User: The target is bacterial 4-carboxymuconolactone decarboxylase.

Target sequence: MAERSETDRDSSDQNRVPSTYKEFVKRFPALGRAHESIAKTVEDAGPLDAKTLALIKIGICVGAGLESALRSHVRRAMQHGATAAEVEQAILLGMNTIGFPRTVAAWSWATKQLERGV

Starting minibinder: MERRILRAPFVFDVFFEAYEFFSRFEDVNDVELISEIMDSYSKGNGNGVLAEYWFYKESPDGRYAYELDAKVYREGDGEVVVAEVIRERLR

Model: Every structure and outcome here comes from computational prediction, with nothing measured in an assay.

User: What do E52M and E67K do to the binder?

Model: Predicted affinity decreases, so the starting design remains the template. Binder Glu52 and Glu67 form salt bridges with target Arg76 and Arg116, and the variant has no reliable placement. Removing both acids and adding a positive charge near an arginine probably hurts, though the two substitutions cannot be separated here.

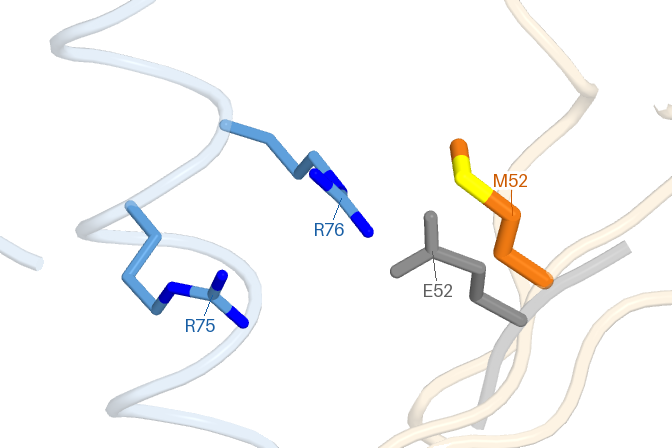
E52M beside target Arg75 and Arg76, with the old side chain gray, the new one orange and target residues blue. The close-ups each come from a single predicted structure, whose polar contacts are dashed; some don't hold up in repeat predictions, and the text doesn't count them.

User: What about S42E?

Model: Predicted affinity is about the same, and the template stays. Binder Ser42 hydrogen-bonds to target Arg76; glutamate makes a salt bridge there and a hydrogen bond to target His80. The binder also shifts and loses contacts elsewhere, which may offset these gains.

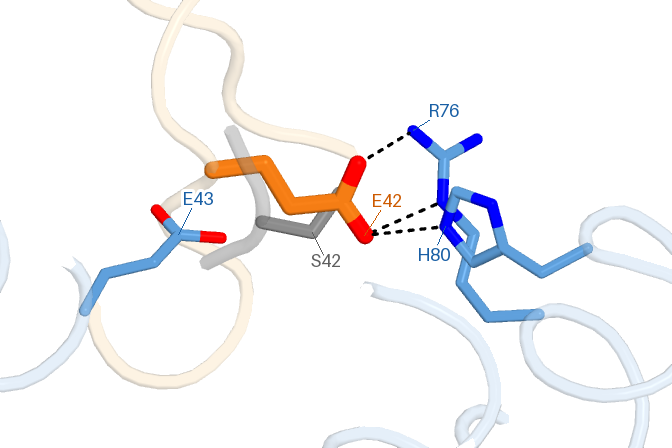
S42E with target Glu43, Arg76 and His80.

User: And F10Q, F16S and E52I together?

Model: Predicted affinity holds level, and none is kept. Binder position 10 loses target Arg33, position 52 loses target Arg76, and Ser16 only grazes target Lys22 where phenylalanine lies against Tyr21, Lys22 and Val25. Those contacts appear dispensable, or new ones compensate, such as binder Val11 against target Glu36.

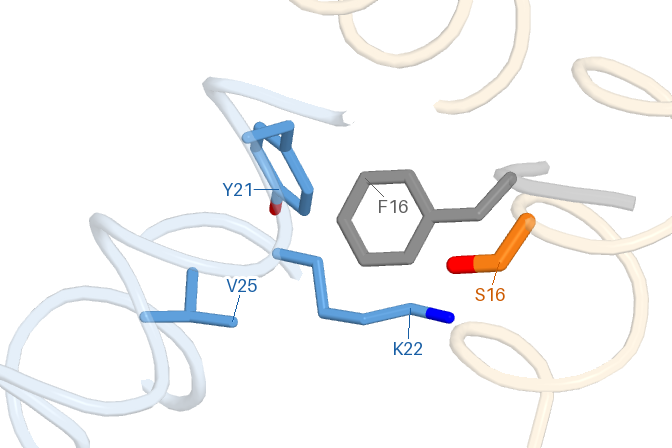
F16S with target Tyr21, Lys22 and Val25.

User: How do E20D, S35Y and E36H fare?

Model: They decrease predicted affinity and are dropped. In the template, binder Glu20 touches target Val17, Ser35 hydrogen-bonds to target Tyr21, and Glu36 hydrogen-bonds to the target backbone from Glu67 to Ala69. Rings at 35 and 36 may fit poorly, but the variant's position is too uncertain to tell.

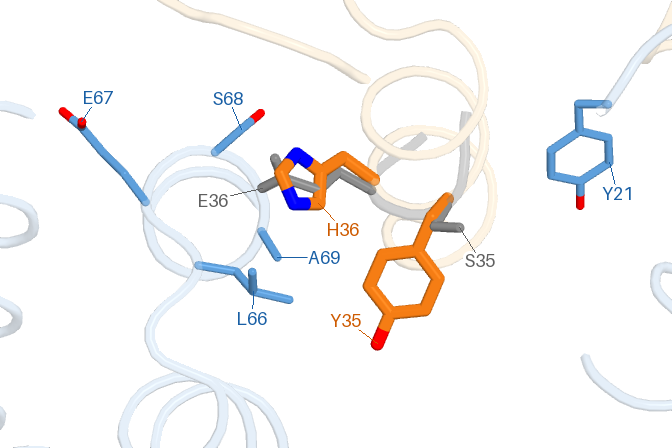
E36H and S35Y with target Tyr21 and Leu66 through Ala69.

User: What does Y56F do?

Model: It leaves predicted affinity essentially unchanged, so tyrosine stays. Either ring rests against target Arg71 and Arg116, with a backbone hydrogen bond to target Ser68. The hydroxyl seems to add little.

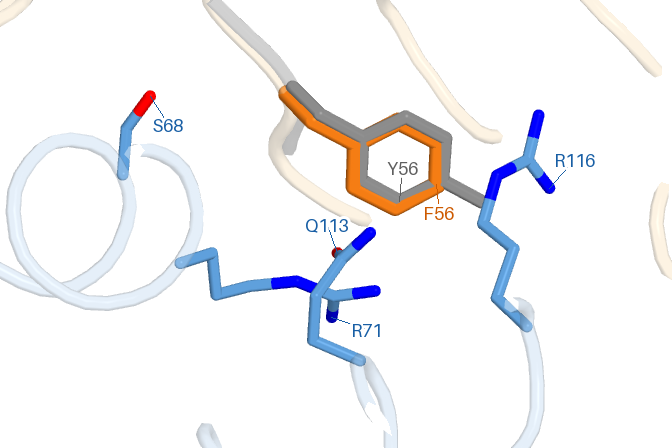
Y56F with target Ser68, Arg71 and Arg116.

User: And S23A, D30N and F55D?

Model: Predicted affinity decreases, leaving the template as it is. Binder Ser23 touches target Val17, Phe55 touches target Ser68, and Asp30 hydrogen-bonds to target Ser19 and the backbone of Thr20 and Tyr21. The variant finds no convincing pose. Aspartate suits the exposed amides at a helix's start, so its loss is one plausible cause.

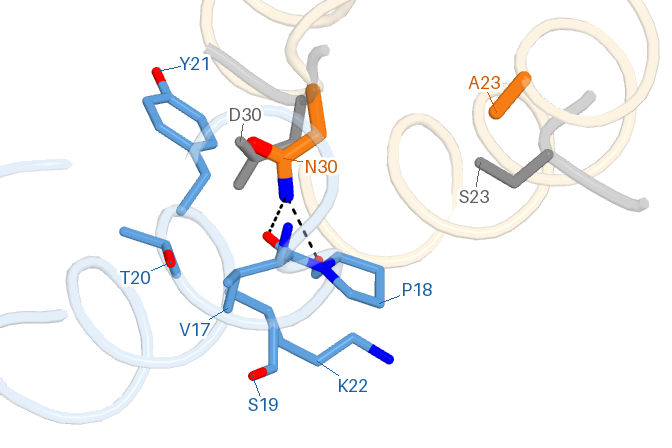
D30N and S23A with target Val17 through Lys22.

User: What happens with F10T, V31E and Y41F?

Model: Predicted affinity decreases sharply, and the variant is discarded. Binder Phe10 normally meets target Arg33, Val31 meets target Thr20 and Tyr21, and Tyr41 meets target Glu36 and Ala39. The new contacts are uncertain, but burying a charge in the valine's place could be costly.

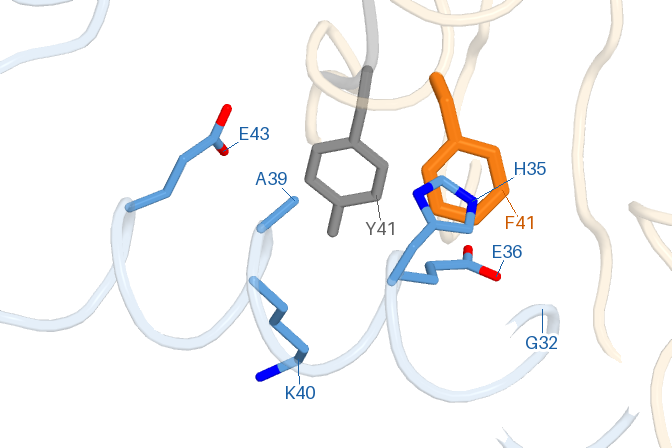
Y41F laid onto the template's pose, near target Glu36, Ala39 and Lys40.

User: What about Y19F with Y53F?

Model: The pair decreases predicted affinity, so both tyrosines stay. Binder Tyr19 hydrogen-bonds to the backbone of target Pro18, and Tyr53 to target His35. Without their hydroxyls the binder cannot be placed confidently, suggesting that at least one matters.

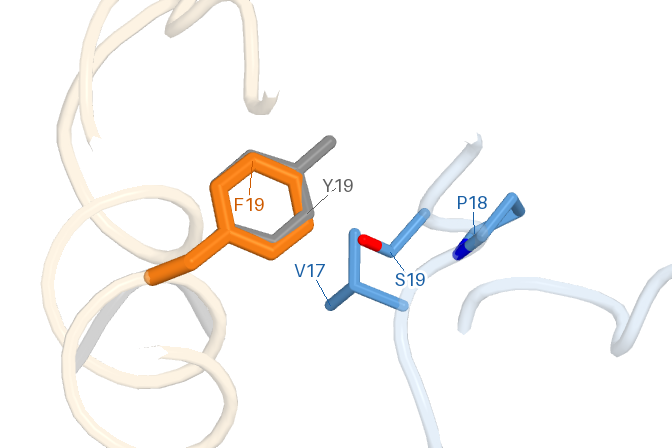
Y19F with target Val17, Pro18 and Ser19.

User: And F16L alone?

Model: Predicted affinity increases, making this the template. In the binder's first helix, Phe16 contacts target Tyr21, Lys22 and Val25, while leucine keeps only Lys22. That hardly explains the gain, though the smaller side chain may let the binder settle differently: its Glu52 now hydrogen-bonds to target Gln79.

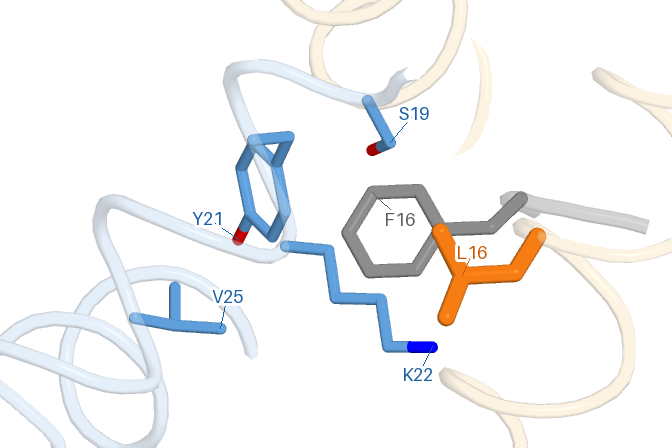
F16L with target Tyr21, Lys22 and Val25.

User: How about S35T and W54Y?

Model: Together they decrease predicted affinity, and neither is kept. Binder position 35 only brushes the target either way. On the binder's second strand, Tyr54 retains tryptophan's contacts with target Ser72 and Arg75 but loses Gln113, so the larger ring may cover this surface better.

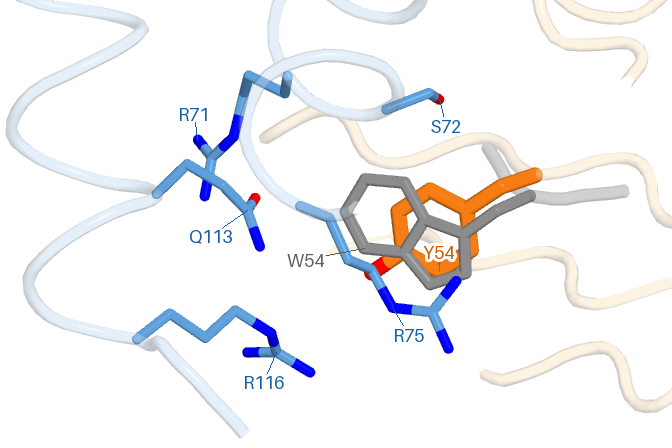
W54Y with target Ser72, Arg75 and Gln113.

User: What do S23R and M38D do?

Model: Predicted affinity decreases, and the template stands. Binder Arg23 reaches target Arg16 and the Val17 backbone, where serine makes scant contact. Binder Met38 lies against target Tyr21, His35 and Glu36, whereas aspartate keeps only His35, adding a hydrogen bond. The pose shifts, and lost nonpolar packing may outweigh the new bonds.

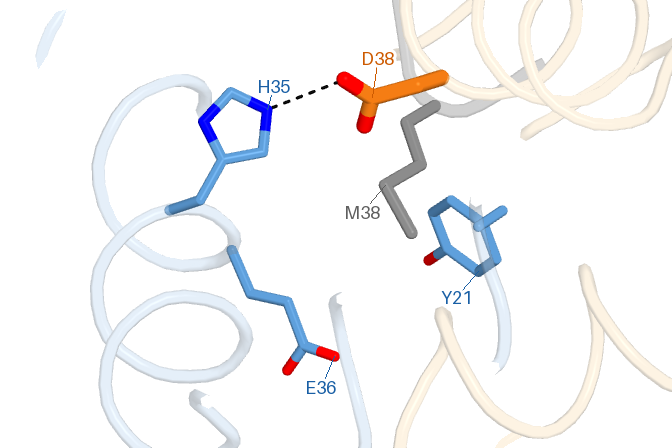
M38D with target Tyr21, His35 and Glu36.

User: And F12L?

Model: This increases predicted affinity and joins F16L in the template. Binder Phe12 touches target Tyr21, Lys22 and Val25; leucine touches just Tyr21. A smaller hydrophobic group may fit more easily, but the contacts themselves offer no explanation.

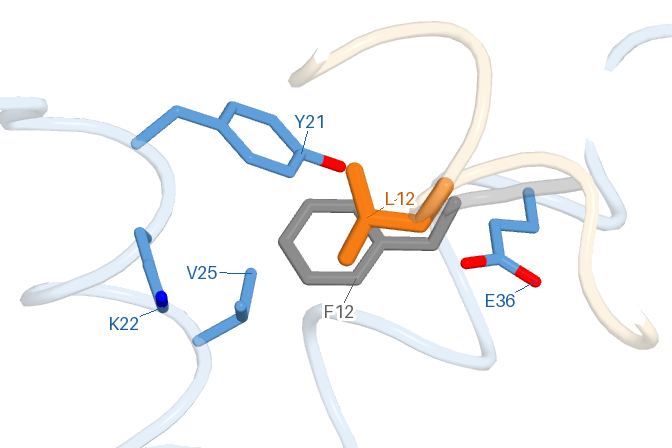
F12L with target Tyr21, Lys22 and Val25.

User: What about M38Y with N45F?

Model: Predicted affinity increases, and both enter the template. Binder Tyr38 keeps methionine's contacts with target His35 and Glu36 while losing Tyr21. In a binder loop, Phe45 reaches target Gln79 and His80, where asparagine has no lasting contact. That added patch may help, although neither substitution is tested alone.

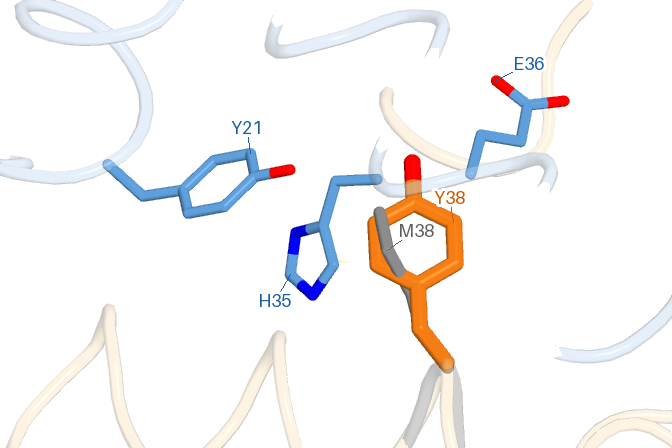
M38Y with target Tyr21, His35 and Glu36.

User: How do Y38F and S40R fare?

Model: There is a large decrease in predicted affinity, so neither is adopted. Binder Tyr38 sits against target His35 and Glu36, and the Ser40 backbone hydrogen-bonds to target Arg76. No dependable pose emerges for the variant. Arginine might crowd the interface or repel that target arginine, and the missing hydroxyl could also matter.

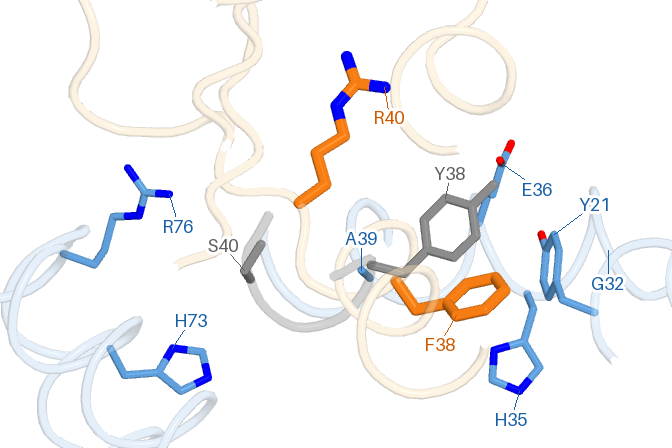
Y38F and S40R with target His35, Glu36, His73 and Arg76.

User: And L12N, F45E and W54K?

Model: Predicted affinity decreases steeply, and the template is retained. Binder Leu12 covers target Tyr21, Phe45 covers target Gln79 and His80, and Trp54 covers target Ser72, Arg75 and Gln113. Polar replacements probably undermine these patches, with lysine also facing a positive surface, though the variant's arrangement is unresolved.

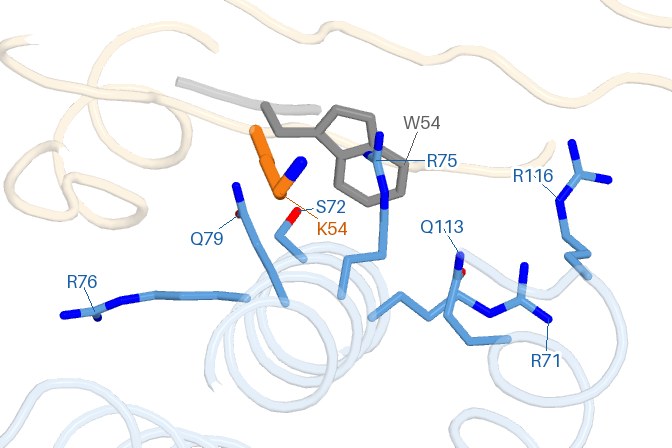
W54K with target Ser72, Arg75 and Gln113.

User: What does Y38R do alone?

Model: It decreases predicted affinity, so tyrosine stays. Arginine still contacts target His35 and Glu36 and adds a hydrogen bond to Tyr21. However, neighboring binder Asp39 loses its salt bridge to target Lys57 and its hydrogen bond to target His73, which may cost more than arginine gains.

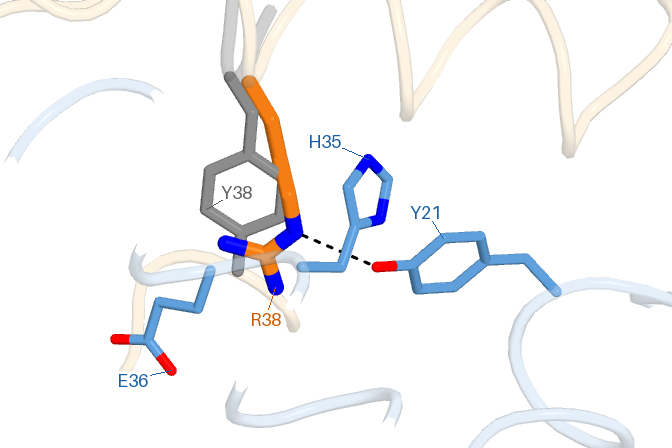
Y38R with target Tyr21, His35 and Glu36.

User: What about S35D, F55L and Y56L?

Model: Predicted affinity increases, and all three pass into the template. Binder Asp35 hydrogen-bonds to target His35 and Leu55 rests on target Ser68, both replacing glancing contacts. Binder Leu56 gives up target Arg71, keeps Arg116 and gains a backbone hydrogen bond to Ser68. Nearby, binder Glu58 gains a salt bridge with target Lys112. The strand may seat better, but no single substitution can take the credit.

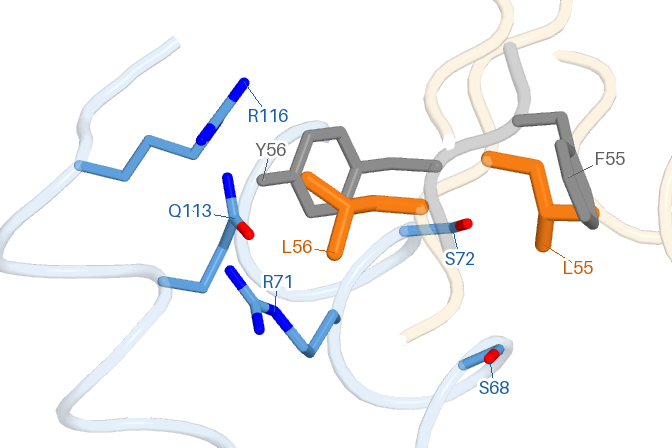
Y56L and F55L with target Ser68, Arg71 and Arg116.

User: And S40A, S42F and L56P?

Model: Predicted affinity decreases greatly, and the variant is set aside. In the template, binder Ser40 skims target Ser72, Ser42 touches target Arg76, and Leu56 contacts target Ser68 and Arg116. Proline lacks an amide hydrogen and could distort the strand, while phenylalanine could crowd the loop. Without a trustworthy pose, both remain guesses.

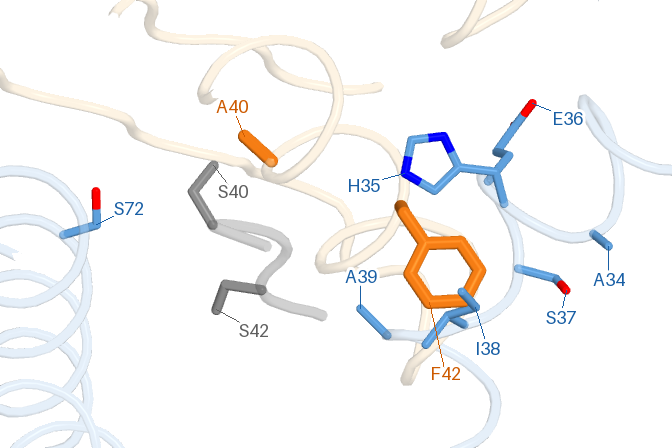
S42F and S40A laid onto the template's pose, near target Ala34 through Ala39 and Ser72.

User: Which design is best overall?

Model: The one carrying F12L, F16L, S35D, M38Y, N45F, F55L and Y56L. Its predicted affinity is far above the starting design's, and its interface is modelled with confidence.

Final sequence: MERRILRAPFVLDVFLEAYEFFSRFEDVNDVELIDEIYDSYSKGFGNGVLAEYWLLKESPDGRYAYELDAKVYREGDGEVVVAEVIRERLR

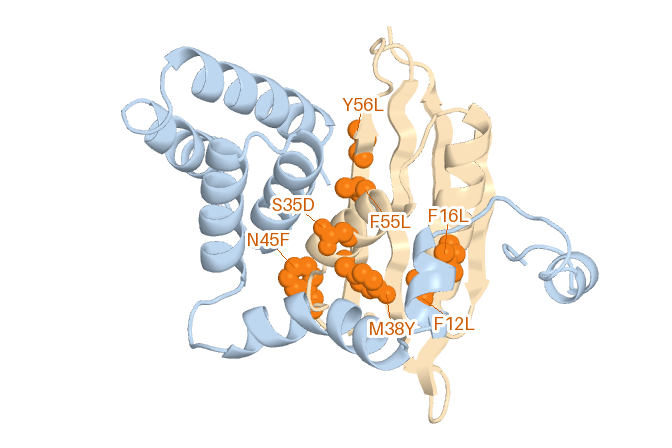
The final complex, with the target pale blue, the binder pale orange and side chains that differ from the start as orange spheres.

User: What does this target want from a binder?

Model: Around target Tyr21 and Lys22, the predictions favor compact hydrophobic side chains: leucine over phenylalanine at binder positions 12 and 16, alongside Val31 and Ile34. Aromatics suit other patches, with binder Tyr38 on target His35, Phe45 on target Gln79 and His80, and Trp54 between target Arg75 and Gln113. Leucines fit binder positions 55 and 56, where the strand hydrogen-bonds to target Ser68.

The favored polar contacts link binder Tyr19 and Asp30 to the target backbone from Pro18 to Tyr21, Asp35 to target His35, and Asp39 to target Lys57 and His73. Acids on the binder's strands complement target Arg71, Arg75, Lys112 and Arg116.

The predictions disfavor arginine at binder position 38. With less certainty, because these substitutions come in groups, they also argue against charges at 31, 40, 45 and 54, proline at 56, replacing Asp30, reversing the charge of binder Glu67, and removing the hydroxyls of both Tyr19 and Tyr53.